Client: The target is the HipA-like C-terminal domain-containing protein from Sphingobium indicum, possibly just one domain of it: MPQEDFCQALGVPSAQKYQSHGGPGAVTILKLLGSSDNPLEDQAAFLKSQIIFWLIGATDGHAKNFSIFLRPGGRFGMTPFYDVLSAQPAFDARQIPNNKYQLAMSVGNSRKYQILNLSGRHFVETAKEAGLGPTLIDKVLRDVIQMAAKAPEQALFMIPDRLATAPHTSIMNAMEVRLRSLELGLAEI

The starting design is a 64-residue minibinder: MDEDEKELKKLLEEFAEALKNKDPKYRKIFEKIIEIVERRGDLKPILIADLLAIGIFDVESDDN

Predicted structure:
């Protein structure tokens, strides 16, 4: 099935893949997905991806990291996202200043990038601005909250003991803290 | 660019897709992922981040 990334779909050059350099932002992409073959599913999946990037500290989730399947008659649907890399270990090692620890796409009415300044409210605001209904927003937030509570245990179970993995990581600790802030977004729906 | 890092990222994408599709080849893909991380322990944070993302994202979407 042919694919193109969101920069290609929106006619944005690869040199402008970051929103801060003129690339597509989350509201633009969510609105585009409203015209896909499965708009509610695709919008939910994209909103989930942005929340996940925030929870784990993934700073390189720009538009070129997402793709759509092209179908006959100009129809399309979103592909699964890939290529998740957390900067949280580098941040904890003091290799990234607070004001540069940023998402690739801004969220909230005030267009915030800085991971340390975000909460669940900002993702709700972005979803509302893009026209997502309250039922879809509520489902996305609750699904992420439920699964993020389980995800550290599941990940540690999958990793063989011979890899000597510590019972927690900087990523898992940061996610636990941000998960509480995500829960506050439920009141903003 | 680091060839082990590129291969790891490619395998993690294949793993996530196979897992979502319930394709049993995900087990063999995961074995290859573990072999890389065993000799390249500095890449373990990439594995952890992707397993967390897959766990949050893909399990719930399979129920839809």
């Amino acid at each position: 099935m042919p694919q193109e990334d969101f920069c290609q779909a929106l006619g944005v050059p690869s040199a402008q893949k970051y929103q801060s350099h003129g690339g597509p932002g989350a509201v633009t992409i969510l609105k585009l997905l409203g015209s896909s073959d499965n708009p509610l599913e695709d919008q939910a999946a994209f909103l989930k991806s942005q929340i996940i990037f925030w929870l784990i500290g993934a700073t390189d989730g720009h538009a070129k990291n997402f793709s759509i399947f092209l179908r006959p008659g100009g129809r399309f649907g979103m592909t699964p996202f890939y290529d998740v890399l957390s900067a949280q270990p580098a941040f904890d090692a003091r290799q990234i200043p607070n004001n540069k620890y940023q998402l690739a796409m801004s969220v909230g009415n005030s267009r915030k990038y800085q991971i340390l300044n975000l909460s669940g409210r900002h993702f709700v605001e972005t979803a509302k601005e893009a026209g997502l209904g309250p039922t879809l927003i509520d489902k996305v937030l609750r699904d992420v909250i439920q699964m993020a509570a389980k995800a550290p245990e599941q990940a540690l179970f999958m990793i063989p003991d011979r890899l000597a993995t510590a019972p927690h990581t900087s990523i898992m600790n940061a996610m636990e803290v941000r998960l509480r802030s995500l829960e506050l977004g439920l009141a903003e729906i | 660019m680091d060839e082990d890092e590129k291969e790891l990222k490619k395998l993690l994408e294949e793993f996530a897709e196979a897992l979502k599709n319930k394709d049993p080849k995900y087990r063999k893909i995961f074995e290859k992922i573990i072999e890389i991380v065993e000799r390249r322990g500095d890449l373990k944070p990439i594995l952890i981040a992707d397993l967390l993302a897959i766990g949050i994202f893909d399990v719930e979407s399979d129920d839809n």

Where does it sit?

Consultant: Binder helix 3 lies against a largely hydrophobic surface that includes target I52, V84, M147, A151 and A155. Helix 1 reaches target Y82 and M158, and helix 2 meets the target loop around R162 and L163. Every structure here is modeled, so each effect on binding is a prediction, not a measurement. Each mutant is compared with the template, the best design so far.

Client: What about E to M at position 13 with L to E at position 51?

Consultant: Predicted affinity falls sharply. In the template, binder E13 rests on target Y82, and binder L51 on target A155, M158 and I159. The mutant cannot be placed reliably. Burying a charge among those nonpolar residues is a likely cause, though the two mutations are not separated.

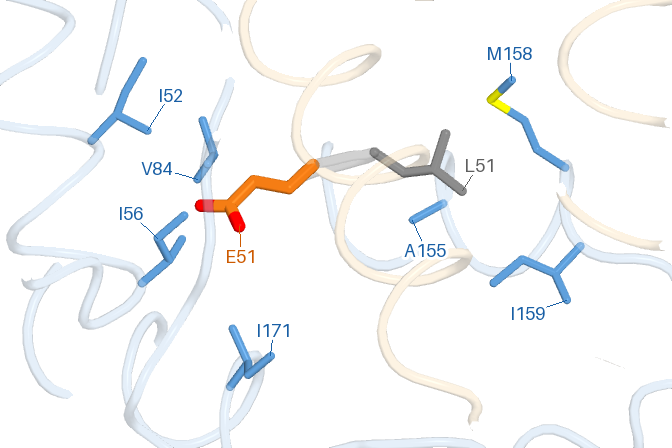
L to E at position 51, overlaid on the template's pose near target A155, M158 and I159, with the old side chain gray, the new one orange and target residues blue. These views use one predicted model apiece and draw its polar contacts as dashes; the description keeps to bonds found in a majority of the models.

Client: And E to P at position 38?

Consultant: It ranks far worse. Binder E38, in helix 2, forms a salt bridge with target R162 and touches L163. Proline keeps neither contact, and the binder sits differently, perhaps because proline disrupts the helix.

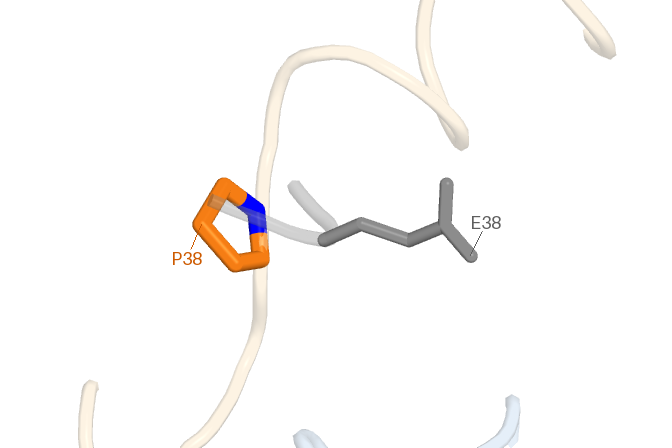
E to P at position 38, with the old binder overlaid on the new pose and no target residue close enough to draw.

Client: What does S to D at position 61 do?

Consultant: It is predicted to be harmless, with no gain. Neither side chain makes a lasting target contact from this binder loop, and the template stays.

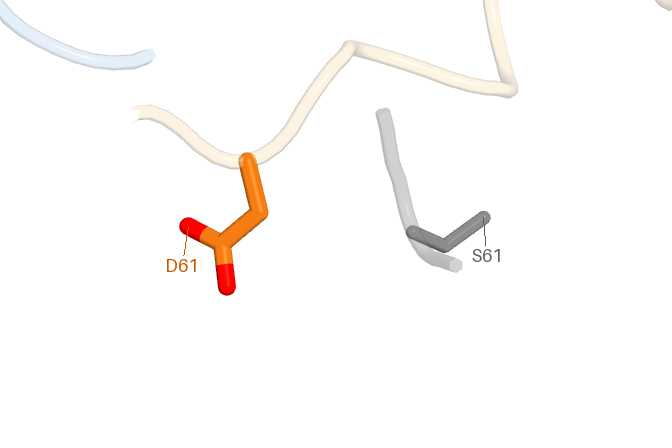
S to D at position 61, with the old binder overlaid on the new pose and no target residue nearby.

Client: How about E to Q at position 60 with N to R at position 64?

Consultant: Predicted binding is much weaker. In the template's tail, E60 lies near the like-charged target D143, and binder N64 grazes target K139. The mutant has no dependable pose. Arginine might repel K139, but these contacts hardly explain so large a loss.

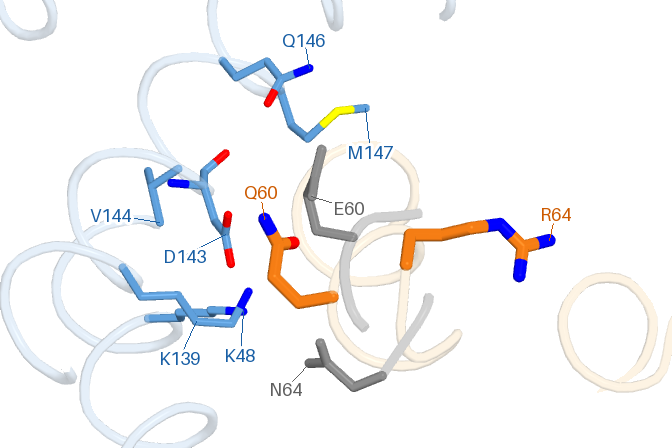
E to Q at position 60 and N to R at position 64, near target K139, D143 and M147.

Client: What happens with G to F at position 55?

Consultant: Predicted affinity rises, and this mutant becomes the template. Glycine in helix 3 only brushes target M147 and Q154, whereas phenylalanine lies against A151, Q154, A155 and M158. The ring probably covers hydrophobic surface that glycine leaves bare. Other contacts shift too, with binder I54 now reaching target Y82.

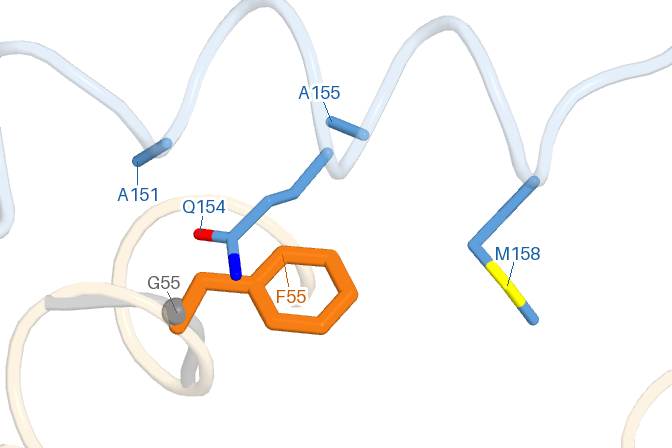
G to F at position 55, with target A151, Q154, A155 and M158.

Client: And I to F at position 48?

Consultant: It ranks about the same, so I48 stays. From helix 3, isoleucine touches target H168 and I171, and the ring adds A155, L156, I159 and M172. Losses elsewhere may cancel that gain, including the hydrogen bond from binder K44 to the backbone of target L163.

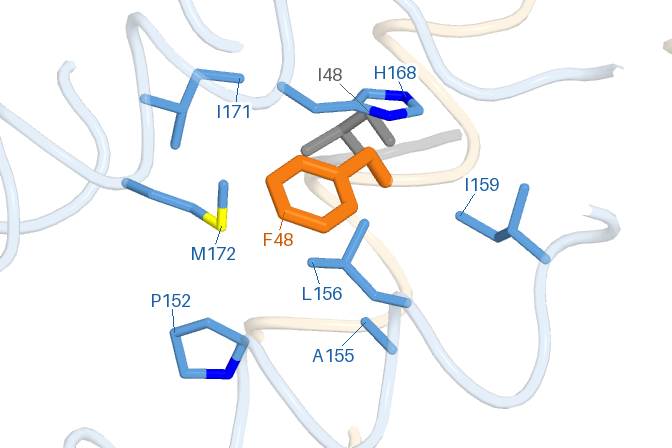
I to F at position 48, among target L156, I159, H168 and I171.

Client: What about F to Y at position 15 with I to Q at position 56?

Consultant: That pair is far inferior by the score. Binder F15 normally touches target M158, while binder I56 nestles among target I52, V144, M147, A148, A151 and M175. No reliable pose emerges. A polar amide probably suits that greasy pocket poorly, although the tyrosine may contribute.

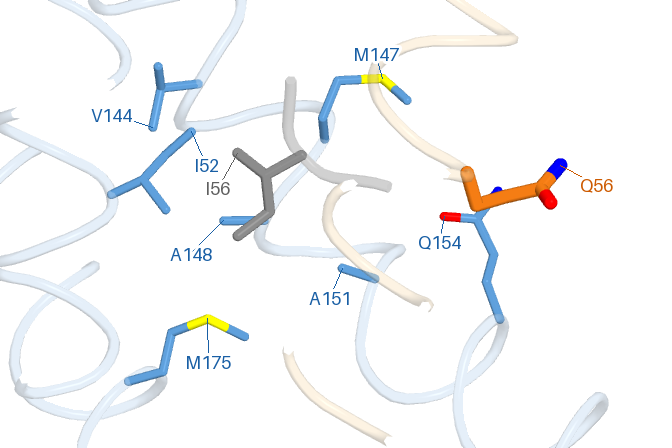
I to Q at position 56, overlaid on the template's pose among target I52, V144, M147 and M175.

Client: How does E to R at position 38 fare with L to V at position 47?

Consultant: Predicted binding is weaker. The salt bridge to target R162 gives way to two neighboring positive charges, and binder position 47 loses its faint contact with target I159. Repulsion is a plausible cause, but valine is also less favorable in a helix.

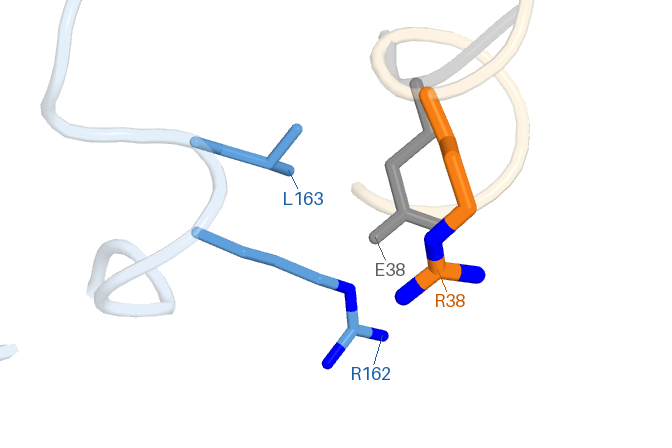
E to R at position 38, beside target R162 and L163.

Client: What of A to F at position 53 with S to D at position 61?

Consultant: The mutant ranks better, and both mutations enter the template. Binder A53, in helix 3, touches only target V84, while the ring also reaches target S49, I52, F53 and F81. Binder D61 has no lasting contact and is neutral alone on the starting design, so filling this pocket probably supplies the gain.

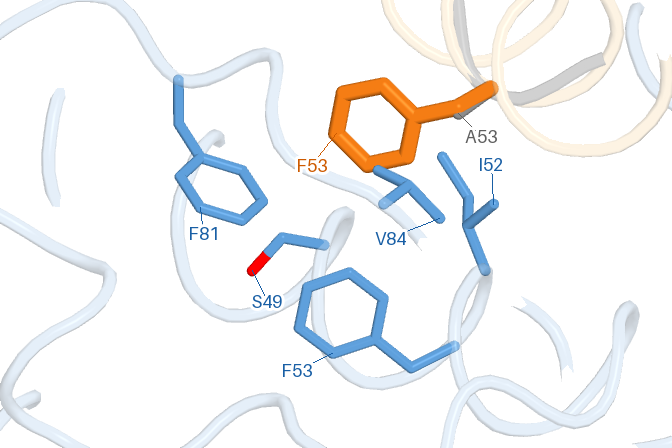
A to F at position 53, among target S49, I52, F53, F81 and V84.

Client: And P to Y at position 45 with F to Y at position 55?

Consultant: Predicted affinity falls. Binder P45 skims target P89 and I171, while Y45 finds no stable partner. The pose changes, and binder Y55 leaves the patch around target A155 to hydrogen-bond with the backbone of L163. The hydroxyl may suit that patch poorly, but either mutation could drive the move.

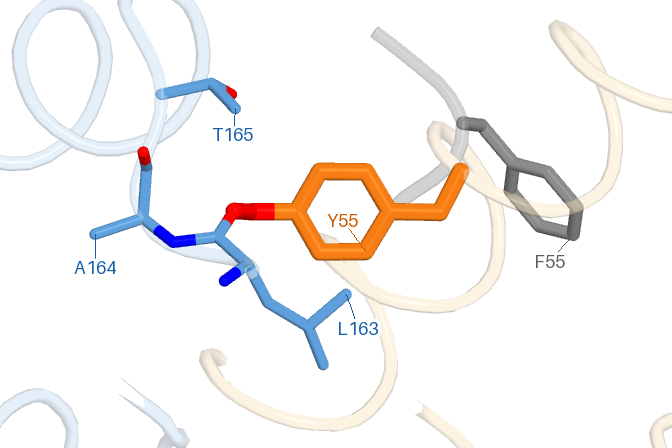
F to Y at position 55, with the old binder overlaid on the new pose near target L163, A164 and T165.

Client: What about A to W at position 49 with L to I at position 51?

Consultant: Together they are predicted to be very harmful. Binder A49 lightly touches target I56, V84, S86 and I171, and binder L51 rests on target A155 and I159. The mutant has no trustworthy placement. Tryptophan may be too large for the space, though isoleucine's branching could matter too.

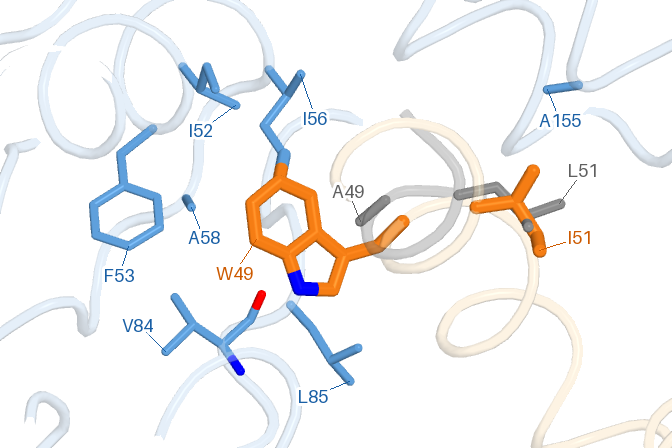
A to W at position 49 and L to I at position 51, near target I56, V84 and A155.

Client: How about F to L at position 30 with A to M at position 49?

Consultant: This mutant ranks far worse. Binder position 30 still touches target M158, and binder M49 now presses on target I56, L85 and S86. However, binder D50 loses its hydrogen bond to the backbone of target V84, and binder A16 and I48 lose contacts. Crowding at position 49 would fit both this and the tryptophan result, though neither isolates it.

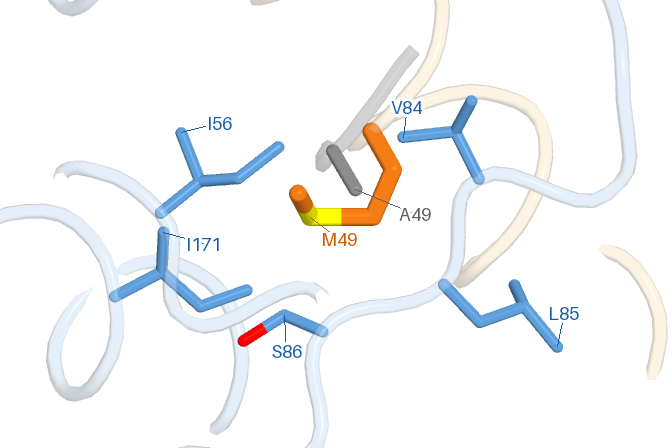
A to M at position 49, near target I56, V84, L85 and S86.

Client: What comes of K to F at position 9 with E to N at position 13?

Consultant: Predicted binding is stronger, and the template takes both. In helix 1, position 9 trades a salt bridge with target D83 for packing against it. Position 13 goes from touching target Y82 to hydrogen-bonding with D83. A neutral amide may suit this acidic neighbor better than glutamate, but the credit belongs to the pair.

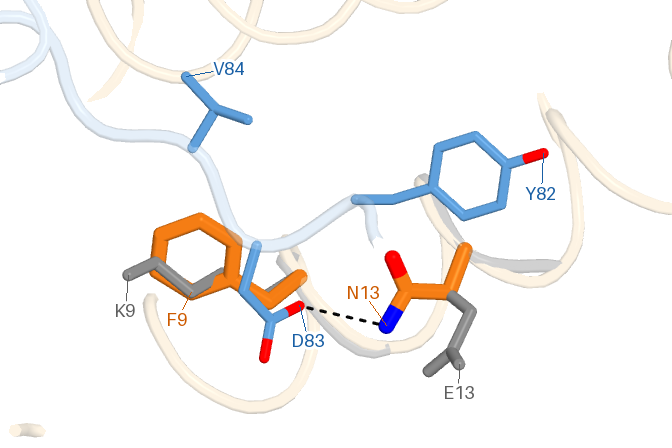
K to F at position 9 and E to N at position 13, with target Y82, D83 and V84.

Client: And F to L at position 9 with E to A at position 38?

Consultant: Predicted affinity is essentially unchanged, and the template stays. Binder position 9 shifts from target D83 to L85. Binder A38 keeps the contact with target L163 but loses the bridge to R162, suggesting that the bridge is dispensable, unless leucine compensates.

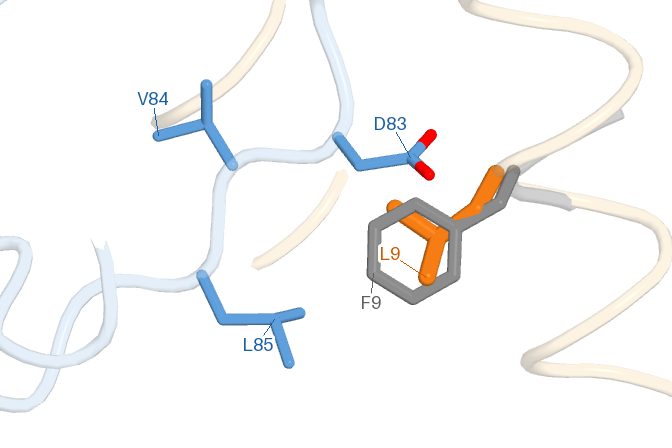
F to L at position 9, with target D83, V84 and L85.

Client: What about E to S at position 38 with F to R at position 55?

Consultant: Predicted affinity falls steeply. In an altered pose, binder S38 leaves target R162 and grazes P80, F81 and Y82, while binder R55 hydrogen-bonds to the backbone of target L163. As with tyrosine, a more polar residue at 55 may unseat helix 3 from the patch around target A155, although serine could share the blame.

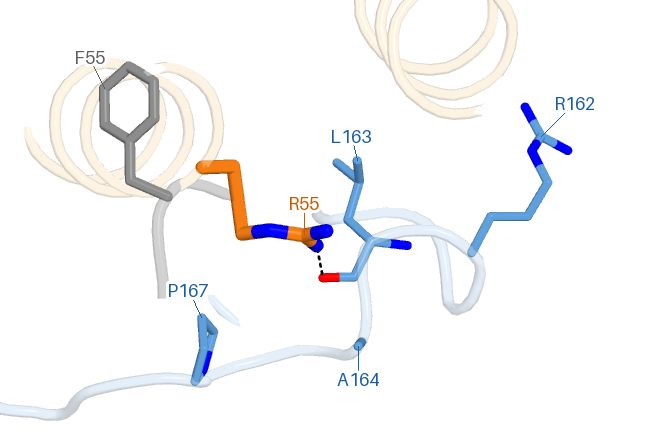
F to R at position 55, with the old binder overlaid on the new pose near target R162, L163 and A164.

Client: What does D to M at position 50 do?

Consultant: It ranks level with the template and is not kept. Binder D50, in helix 3, hydrogen-bonds to the backbone of target V84. Methionine gives up that bond but lies against target Y82, D83 and V84, and binder F9 and N13 gain contacts, which may balance the loss.

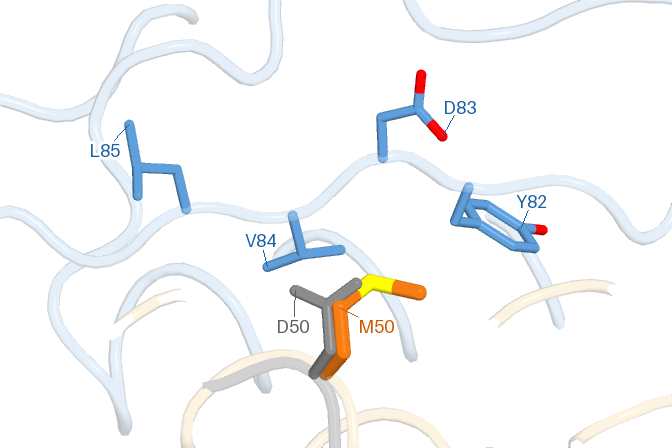
D to M at position 50, with target Y82, D83 and V84.

Client: And I to W at position 48 with D to L at position 50?

Consultant: The mutant is inferior by the score. Binder W48 exchanges target I171 for A155, L156, I159, A164 and H168. Binder L50 touches target Y82 and V84 without the hydrogen bond. Since methionine tolerates losing that bond, tryptophan's bulk or leucine's shape may be responsible; the contacts do not settle it.

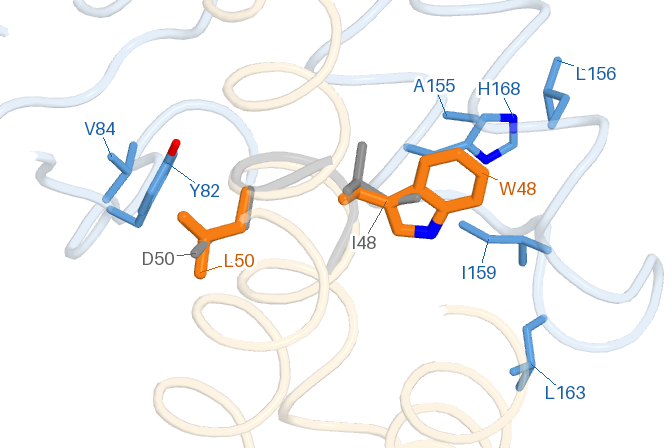
I to W at position 48 and D to L at position 50, near target Y82, V84, I159 and H168.

Client: How about D to N at position 50?

Consultant: It is predicted to be harmless but no help, so D50 stays. Asparagine keeps both the packing and the backbone hydrogen bond with target V84, suggesting that the negative charge is unnecessary.

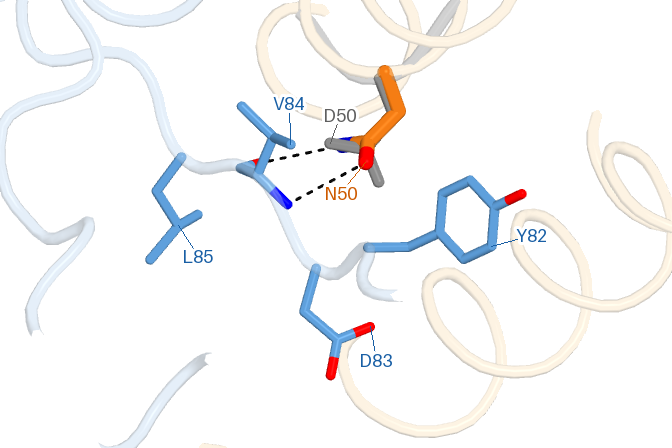
D to N at position 50, with target Y82, D83, V84 and L85.

Client: Which design is best overall?

Consultant: The one carrying K to F at position 9, E to N at position 13, A to F at position 53, G to F at position 55 and S to D at position 61. It ranks far better than the start, and its interface is predicted with confidence.

Its sequence is: MDEDEKELFKLLNEFAEALKNKDPKYRKIFEKIIEIVERRGDLKPILIADLLFIFIFDVEDDDN

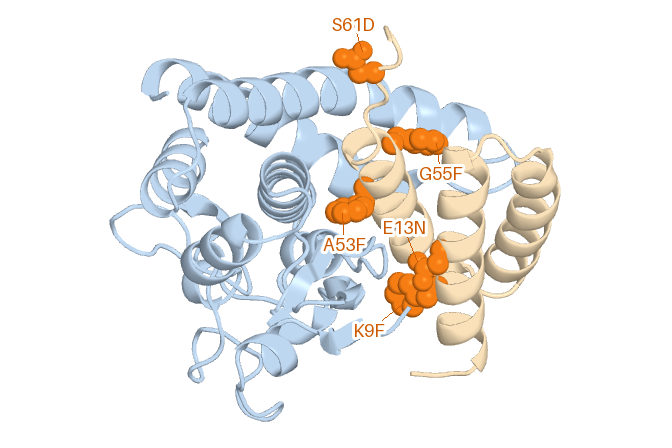
The final complex, with the target pale blue, the binder pale orange and side chains that differ from the start as orange spheres.

Client: So what does this target want from a binder?

Consultant: The predictions favor a hydrophobic helix 3. Phenylalanine at binder position 55 covers target A151, A155 and M158, and another at binder position 53 fills the pocket by target I52 and F81. Binder L51, L52, I56 and F57 complete that nonpolar face. At the edge, binder F9 and N13 are favored as a pair beside target D83.

There is latitude elsewhere in the binder. Position 50 accepts aspartate, asparagine or methionine, position 48 isoleucine or phenylalanine, and position 38 glutamate or, alongside L9, alanine. Extra contacts alone do not ensure stronger predicted binding.

The predictions disfavor proline at binder position 38. With less certainty, because the mutations come in pairs, they also disfavor positive charge there, more polar side chains at 51, 55 or 56, bulky ones at 49, W48 with L50, and Q60 with R64.